# Tuning a minibinder against a DinB family protein

The starting design is a 70-residue minibinder whose three helices lie against a mostly helical face of its target, a DinB family protein from Chitinophagaceae.

The target sequence, possibly one domain of the protein: MITPVLIQLFEEGLTKLTGEITAYPDDASLWVTKEGINNPGGNLCLHLTGNLQHFLGAVLNDSGYVRNRDAEFKVKNIVKAKLLNEIEETKTAVKDTLEQVSRKVLDKTYPLPINGEMVNTEYFLVYLLAHLNYHIGQINYHRRLVAQVPA

The starting design: QSLIDMMEAEDNSVEDKEELRQMMKQLNEMLNRLEDLLDESGEDNPARRELIRQMRRMMARVAMKHLPSL

Folding the sequences together gives this model.
Amino acid sequence: MITPVLIQLFEEGLTKLTGEITAYPDDASLWVTKEGINNPGGNLCLHLTGNLQHFLGAVLNDSGYVRNRDAEFKVKNIVKAKLLNEIEETKTAVKDTLEQVSRKVLDKTYPLPINGEMVNTEYFLVYLLAHLNYHIGQINYHRRLVAQVPA
Amino acid sequence: QSLIDMMEAEDNSVEDKEELRQMMKQLNEMLNRLEDLLDESGEDNPARRELIRQMRRMMARVAMKHLPSL
């Protein structure tokens, strides 16, 4: 099954996210906005953890997680240690979910419409992996910009 | 289809060309890693190859949308 491959890549991605958040110079830098950059690393981190805990943990593993997507982008000034803890909770949610997902679940339509469309579950899981890595690149750029780190 | 549209919707606020380049770099590295792991594990098949092709087309659409001067 593709599931062991997905578990490995989600763990690698979430470990990269931990590394990016850790490398910010201070708590305040996570929340700096600049012209042309609308989503600071702190908000992107909350977005990624909320996204994965919802679409994997809540929807596929009945975790009880209740997502507030608007808050992911409105909340500011969360300390780095709390974000790092949320990443660890997300790693657990992803691993626990994917370890119990069967081939029948992967072959079925994902339980919720996504942007108004019915999508295959395995395809959507790969999309979530792509979404994680896409925003990790965005966070890396924001971190380097606010830290004044040379390219 | 609809996943391409969803990624584009989340990408609406990206105006910085270097930001977009870094985002595309990370996505491409993950897709290459996925292809390698599928091959190594014997999990590579036509449906999964098509899925990766669709993700690469999504990348191309996002790049063209946000880099029109190129």

The binder's first helix runs past the target's Tyr123, Tyr127 and Tyr134. Its second stretches from target Tyr141 to Val5 and Leu9, and its third rests near target Ile2 and Val126. Each candidate makes one substitution in the running best, initially the starting design. All structures and effects here come from a computational model, and none has been confirmed by experiment.

## 1. Methionine 55 to tryptophan

Met55, in the binder's third helix, rests against target Tyr123, Val126 and Tyr127. Replacing it with tryptophan is a predicted loss, so methionine stays.

The new ring keeps Val126 and Tyr127 and reaches target Ala130, but leaves Tyr123. Binder Glu10 also stops leaning on target His131. A bulky, rigid ring may fit here less easily than a flexible chain.

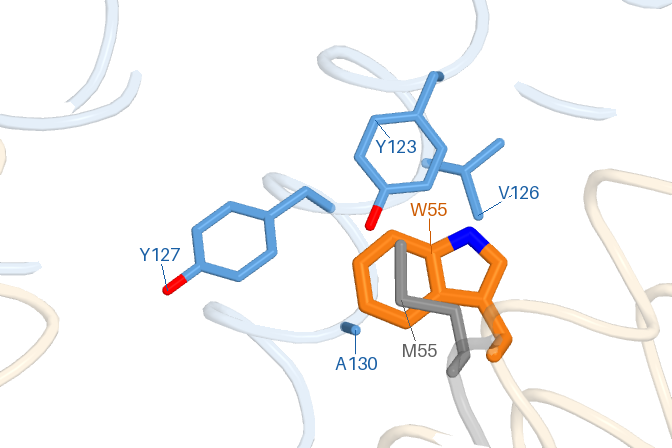
Methionine 55 (gray) to tryptophan (orange), with target Tyr123, Val126, Tyr127 and Ala130 in blue. Here and below, any dashes link polar atoms that lie close in one sampled model; the text counts only contacts that most of the models share.

## 2. Glutamine 26 to glutamate

In the second helix, binder Gln26 lies against target Ile136 and Gly137. Glutamate has nearly the same shape, yet the substitution is predicted to be severely damaging and is dropped.

The model cannot place this binder reliably, leaving no new contacts to read. One plausible cost is burying a negative charge against a nonpolar patch.

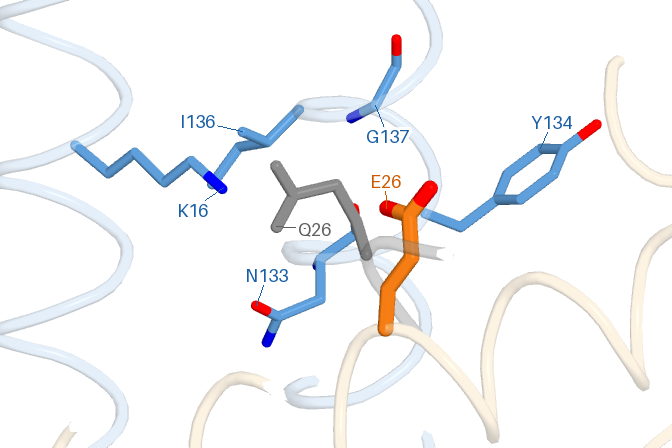
Glutamine 26 to glutamate, near target Asn133, Ile136 and Gly137.

## 3. Arginine 33 to glutamate

Further along that helix, Arg33 touches target Leu9 and forms a salt bridge with target Glu12. With glutamate here, the candidate is far less likely to bind, by the model, and the starting design remains the running best.

Again the binder's placement is uncertain. Reversing the charge probably turns attraction to Glu12 into repulsion.

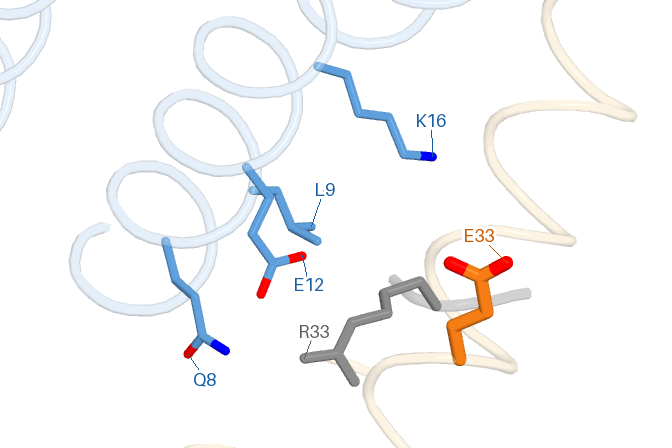
Arginine 33 to glutamate, with target Gln8, Leu9, Glu12 and Lys16.

## 4. Arginine 48 to valine

Arg48, in the binder's third helix, contacts target Ile2 and makes a salt bridge with target Glu122. Valine brings a large predicted gain, and this candidate becomes the running best.

Val48 nestles among target Ile2, Glu122 and Val126. Binder Asn45 now hydrogen-bonds to Glu122, and binder Ala47 meets target Tyr123. In the first helix, Ser2, Met6 and Glu10 lose contacts with target Glu117, Tyr127 and His47, respectively. A compact nonpolar side chain likely suits the patch around Ile2 and Val126, while Asn45 gives Glu122 another polar partner.

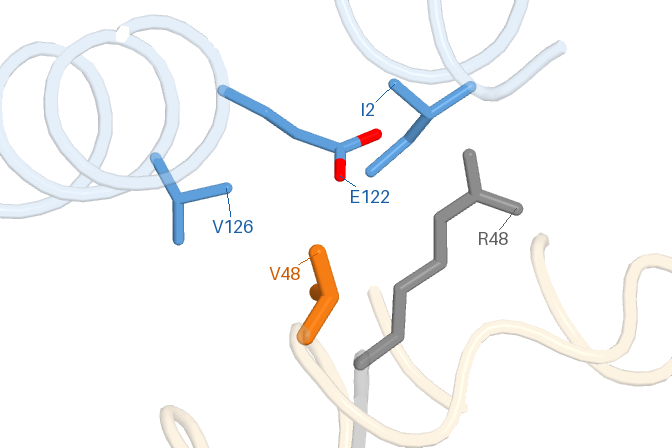
Arginine 48 to valine, with target Ile2, Glu122 and Val126.

## 5. Methionine 23 to histidine

From the second helix, binder Met23 touches target Tyr134 and Gln138. Histidine in its place produces a large predicted loss, and methionine is retained.

No dependable arrangement of the complex emerges. The polar, rigid histidine ring may be unable to mold itself to Tyr134 as methionine can.

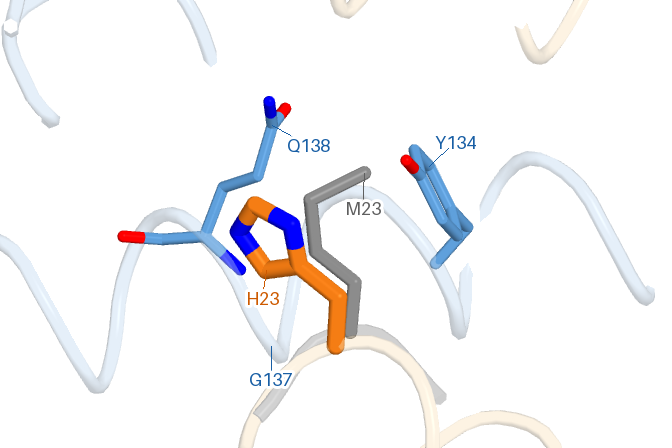
Methionine 23 to histidine, beside target Tyr134, Gly137 and Gln138.

## 6. Aspartate 11 to phenylalanine

Asp11, in the binder's first helix, sits against target Tyr134 and hydrogen-bonds to it, including through the backbone. Phenylalanine is predicted to be strongly advantageous and joins Val48 in the running best.

Phe11 lies against Tyr134 without those hydrogen bonds. Binder Met6 regains target Tyr127, while binder Gln22 loses target Asn140. An aromatic ring probably covers the tyrosine better, and it avoids the cost of stripping water from a charged group.

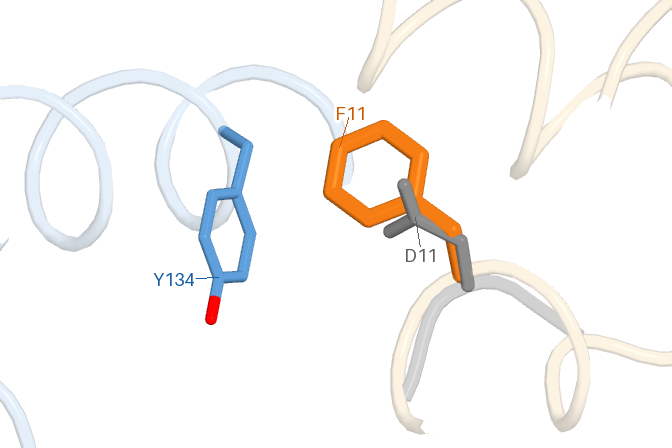
Aspartate 11 to phenylalanine, beside target Tyr134.

## 7. Glutamate 43 to methionine

Binder Glu43, in a loop, touches target Met1 and hydrogen-bonds to its backbone. Methionine is predicted to be tolerated, with no clear benefit, so the running best stands.

Met43 contacts target Met1 and Ile2 but lacks the hydrogen bond. The added nonpolar contact may roughly repay the lost polar one.

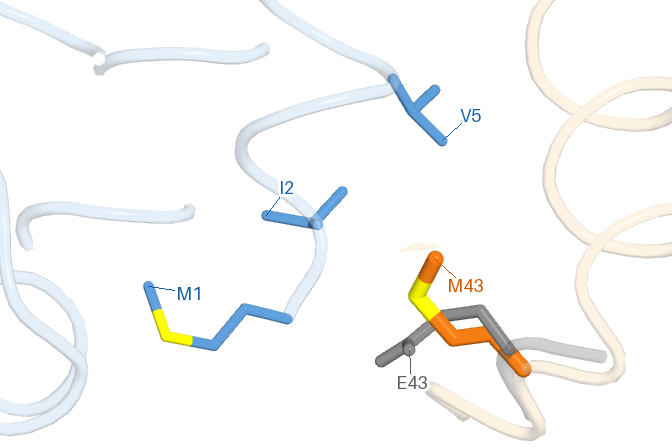
Glutamate 43 to methionine, with target Met1, Ile2 and Val5.

## 8. Glutamate 19 to glycine

Glu19, early in the binder's second helix, touches target Ile37, Gln138 and Tyr141 and hydrogen-bonds to Gln138. Cutting it back to glycine leaves the prediction about level, and the substitution is not kept.

Gly19 only grazes Tyr141, while binder Gln22 recovers target Asn140. Despite its contacts, the glutamate seems to contribute little overall.

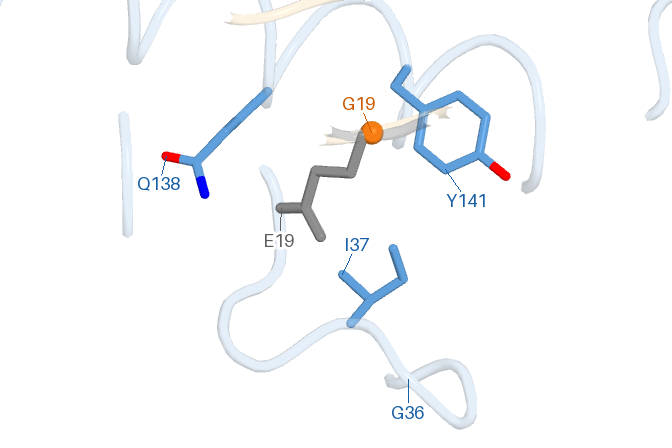
Glutamate 19 to glycine, with target Ile37, Gln138 and Tyr141.

## 9. Glutamate 10 to threonine

In the running best, Glu10 of the first helix leans on target Tyr134 and hydrogen-bonds to it. The threonine candidate is about as likely to bind, by the model, so glutamate stays.

Thr10 still touches Tyr134 but makes no hydrogen bond, suggesting that this bond is dispensable.

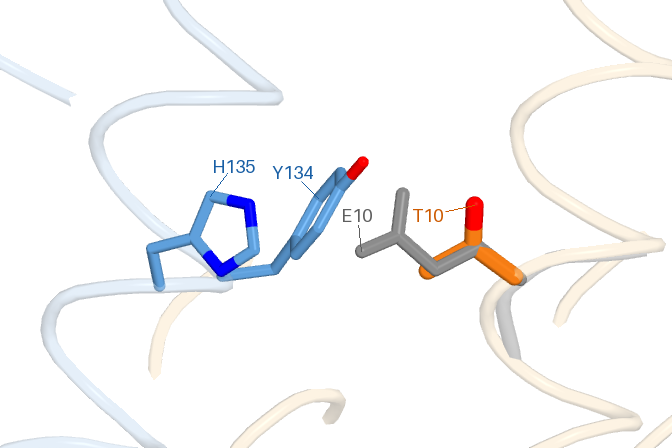
Glutamate 10 to threonine, near target Tyr134 and His135.

## 10. Glutamate 19 to leucine

This candidate puts leucine in place of binder Glu19, beside target Ile37, Gln138 and Tyr141. The predicted effect is neutral, and the running best is unchanged.

Leu19 touches Gln138 and Tyr141 but gives up Ile37 and the hydrogen bond to Gln138. Binder Asp16 also loses Ile37, and binder Gln22 loses Tyr141. A nonpolar side chain apparently earns nothing extra here.

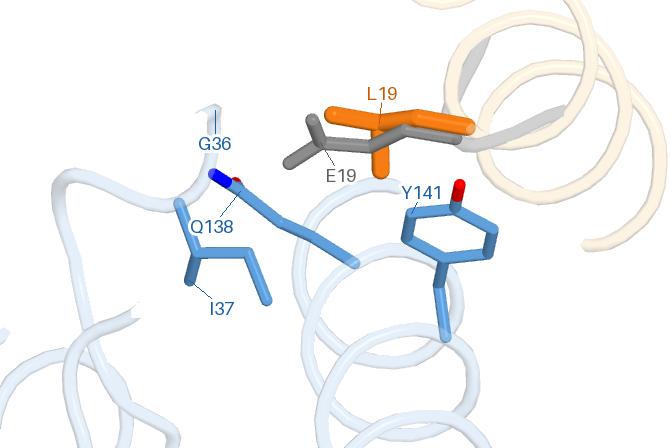
Glutamate 19 to leucine, with target Ile37, Gln138 and Tyr141.

## 11. Leucine 3 to lysine

Leu3, in the binder's first helix, sits among target Val119, Tyr123, Phe124 and Tyr127. Lysine is predicted to be tolerated, though it is not carried forward.

Lys3 trades Phe124 for target Ile114 and adds a backbone hydrogen bond with Tyr123. Binder Met6 loses Ile114 and Tyr127, binder Ala47 loses Tyr123, and binder Glu43 gains a salt bridge with target Arg103. Lysine's long hydrocarbon stem may partly stand in for leucine.

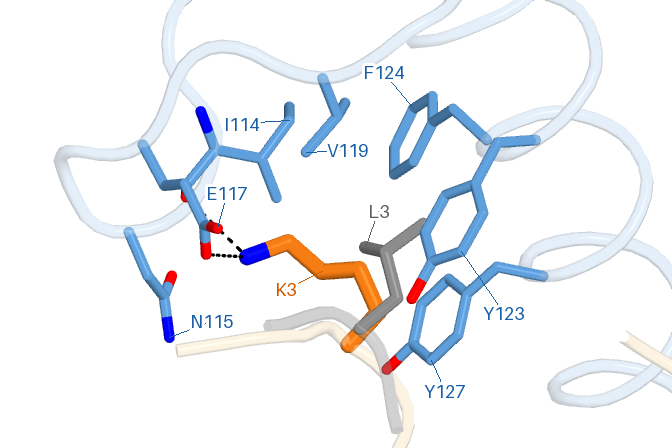
Leucine 3 to lysine, among target Ile114, Val119, Tyr123, Phe124 and Tyr127.

## 12. Methionine 6 to glutamine

One turn along, binder Met6 contacts target Ile114, Asn115 and Tyr127. Glutamine yields neither a predicted gain nor a loss, so methionine remains.

Gln6 exchanges those contacts for a hydrogen bond to Asn115, while binder Leu3 and Ala47 lose target Val119 and Tyr123, respectively. The new bond may offset the reduced packing.

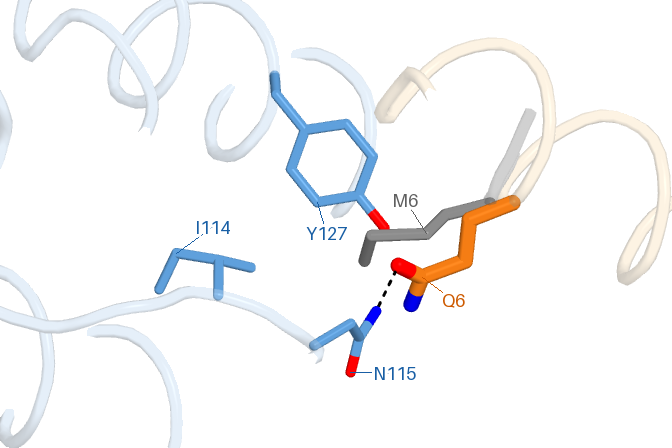
Methionine 6 to glutamine, with target Ile114, Asn115 and Tyr127.

## 13. Aspartate 16 to asparagine

Asp16, in the binder's first loop, touches target Ile37 and Tyr141 and hydrogen-bonds to the tyrosine. Asparagine makes little predicted difference and is set aside.

Asn16 keeps both neighbors without the hydrogen bond, so neither that bond nor the charge appears essential.

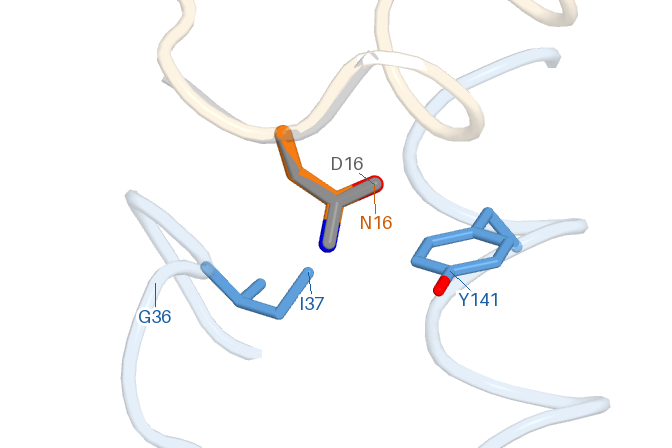
Aspartate 16 to asparagine, near target Gly36, Ile37 and Tyr141.

## 14. Alanine 47 to glycine

Binder Ala47, in the third helix, rests on target Tyr123. By the model, glycine leaves binding about as likely as before, and alanine stays.

Gly47 hardly reaches Tyr123, but binder Val48 now contacts that ring, perhaps making up for the missing methyl group.

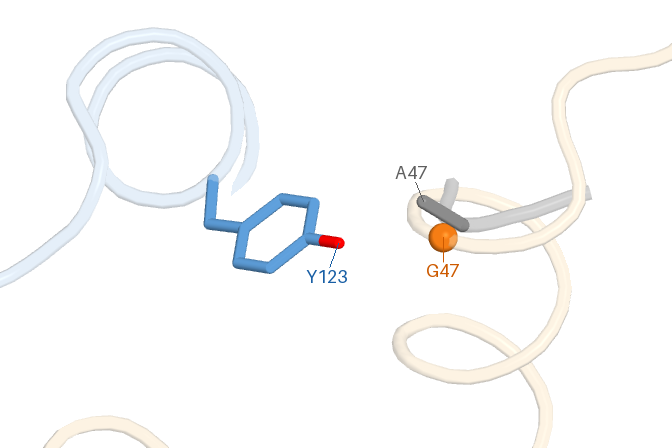
Alanine 47 to glycine, beside target Tyr123.

## 15. Glutamate 19 to aspartate

Aspartate shortens binder Glu19, the neighbor of target Ile37, Gln138 and Tyr141, by one carbon. The substitution is predicted to be tolerated but does not displace the running best.

Asp19 preserves the same contacts, including the hydrogen bond to Gln138. Together with glycine and leucine, it points to a permissive position.

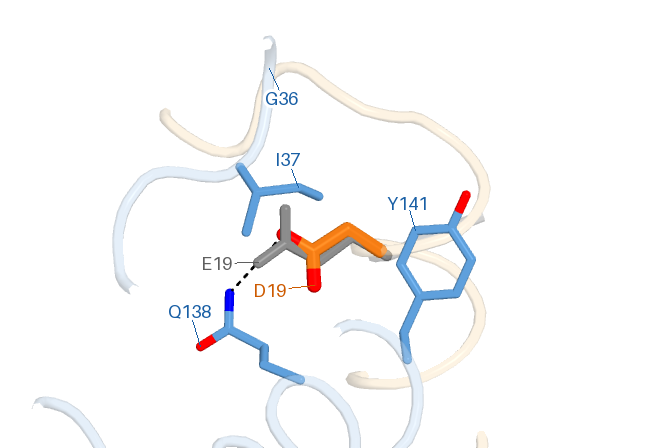
Glutamate 19 to aspartate, with target Ile37, Gln138 and Tyr141.

## 16. Leucine 37 to arginine

Late in the second helix, binder Leu37 lies across target Val5, Gln8 and Leu9. With arginine the prediction holds steady, and leucine is retained.

Arg37 keeps Val5 and Gln8, loses Leu9 and hydrogen-bonds to Gln8. Its stem probably supplies some of the same packing while its tip finds a polar partner.

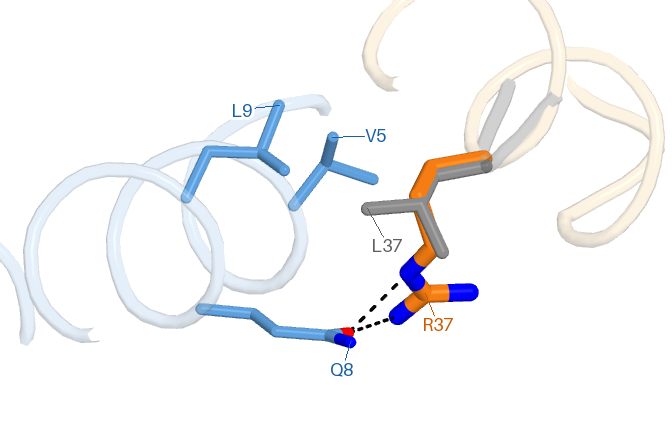
Leucine 37 to arginine, with target Val5, Gln8 and Leu9.

## 17. Aspartate 16 to serine

Serine replaces binder Asp16, the loop residue next to target Ile37 and Tyr141. The predicted result is essentially a tie, so aspartate stays.

Ser16 still touches and hydrogen-bonds to Tyr141. Both it and binder Glu19 lose Ile37, and binder Gln22 loses Tyr141, which suggests these contacts carry little weight.

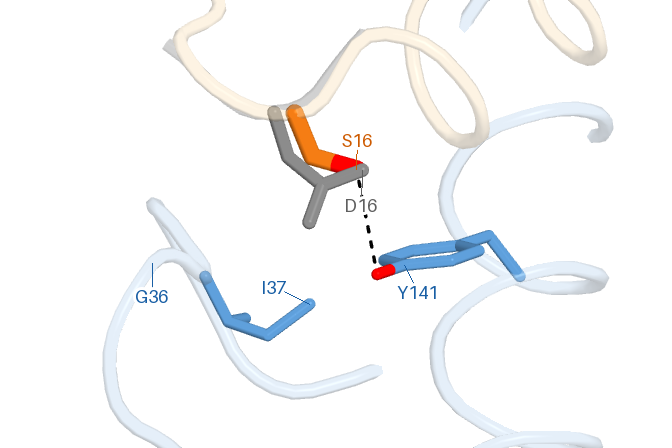
Aspartate 16 to serine, near target Gly36, Ile37 and Tyr141.

## 18. Glutamate 29 to glutamine

Glu29, in the binder's second helix, only brushes target Lys16. Glutamine is predicted to be neutral and is not adopted.

Gln29 makes equally faint contact. Any attraction between the original charges was probably too weak to matter.

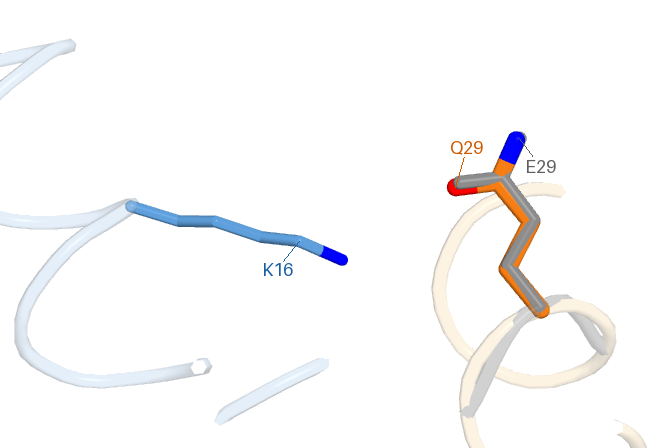
Glutamate 29 to glutamine, near target Lys16.

## 19. Glutamate 15 to aspartate

Binder Glu15, in the first loop, makes marginal contact with target Gly36. Aspartate brings no appreciable predicted change, and the running best holds.

Asp15 has no consistent partner on the target, so this position likely faces mostly water.

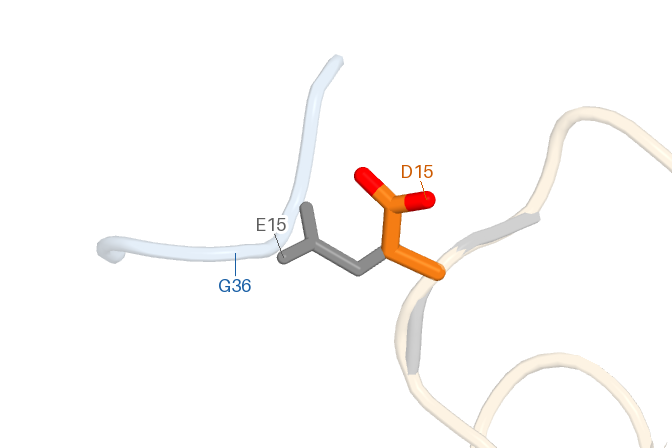
Glutamate 15 to aspartate, near target Gly36.

## The best design

The overall best carries arginine 48 to valine and aspartate 11 to phenylalanine. By the model, it is far more likely to bind than the starting design, and its interface is predicted with confidence.

Its sequence: QSLIDMMEAEFNSVEDKEELRQMMKQLNEMLNRLEDLLDESGEDNPAVRELIRQMRRMMARVAMKHLPSL

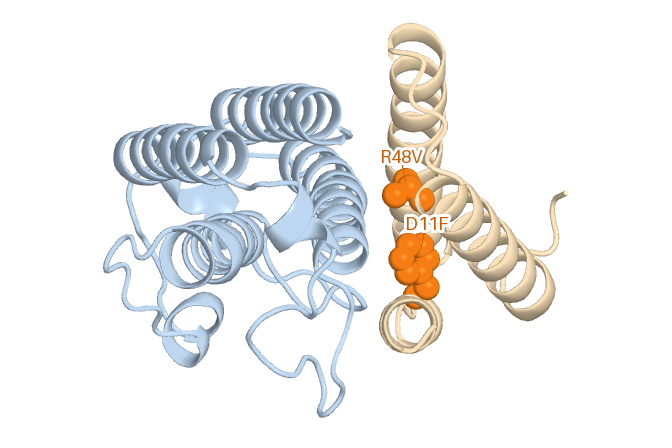
The whole final complex, with the target in pale blue, the binder in pale orange and the substituted Phe11 and Val48 as orange spheres.

## What this target wants from a binder

The predictions favor nonpolar side chains of suitable shape at two binder positions: an aromatic ring at 11 against target Tyr134, and a compact one at 48 against target Ile2 and Val126. Each outperforms a charged residue that made hydrogen bonds or a salt bridge.

The binder's second helix appears to carry much of the rest. The model prefers flexible methionine at 23 beside target Tyr134, neutral glutamine at 26 over target Ile136 and Gly137, and positive arginine at 33 opposite target Glu12. It argues strongly against histidine at 23 or glutamate at 26 or 33, and plainly against bulky tryptophan at 55, although each preference rests on a single alternative.

Binder positions 3, 6, 10, 15, 16, 19, 29, 37, 43 and 47 accept the individual substitutions tried with little predicted effect. They look like the places with room for variation, provided the side chains at 11, 23, 26, 33, 48 and 55 are preserved.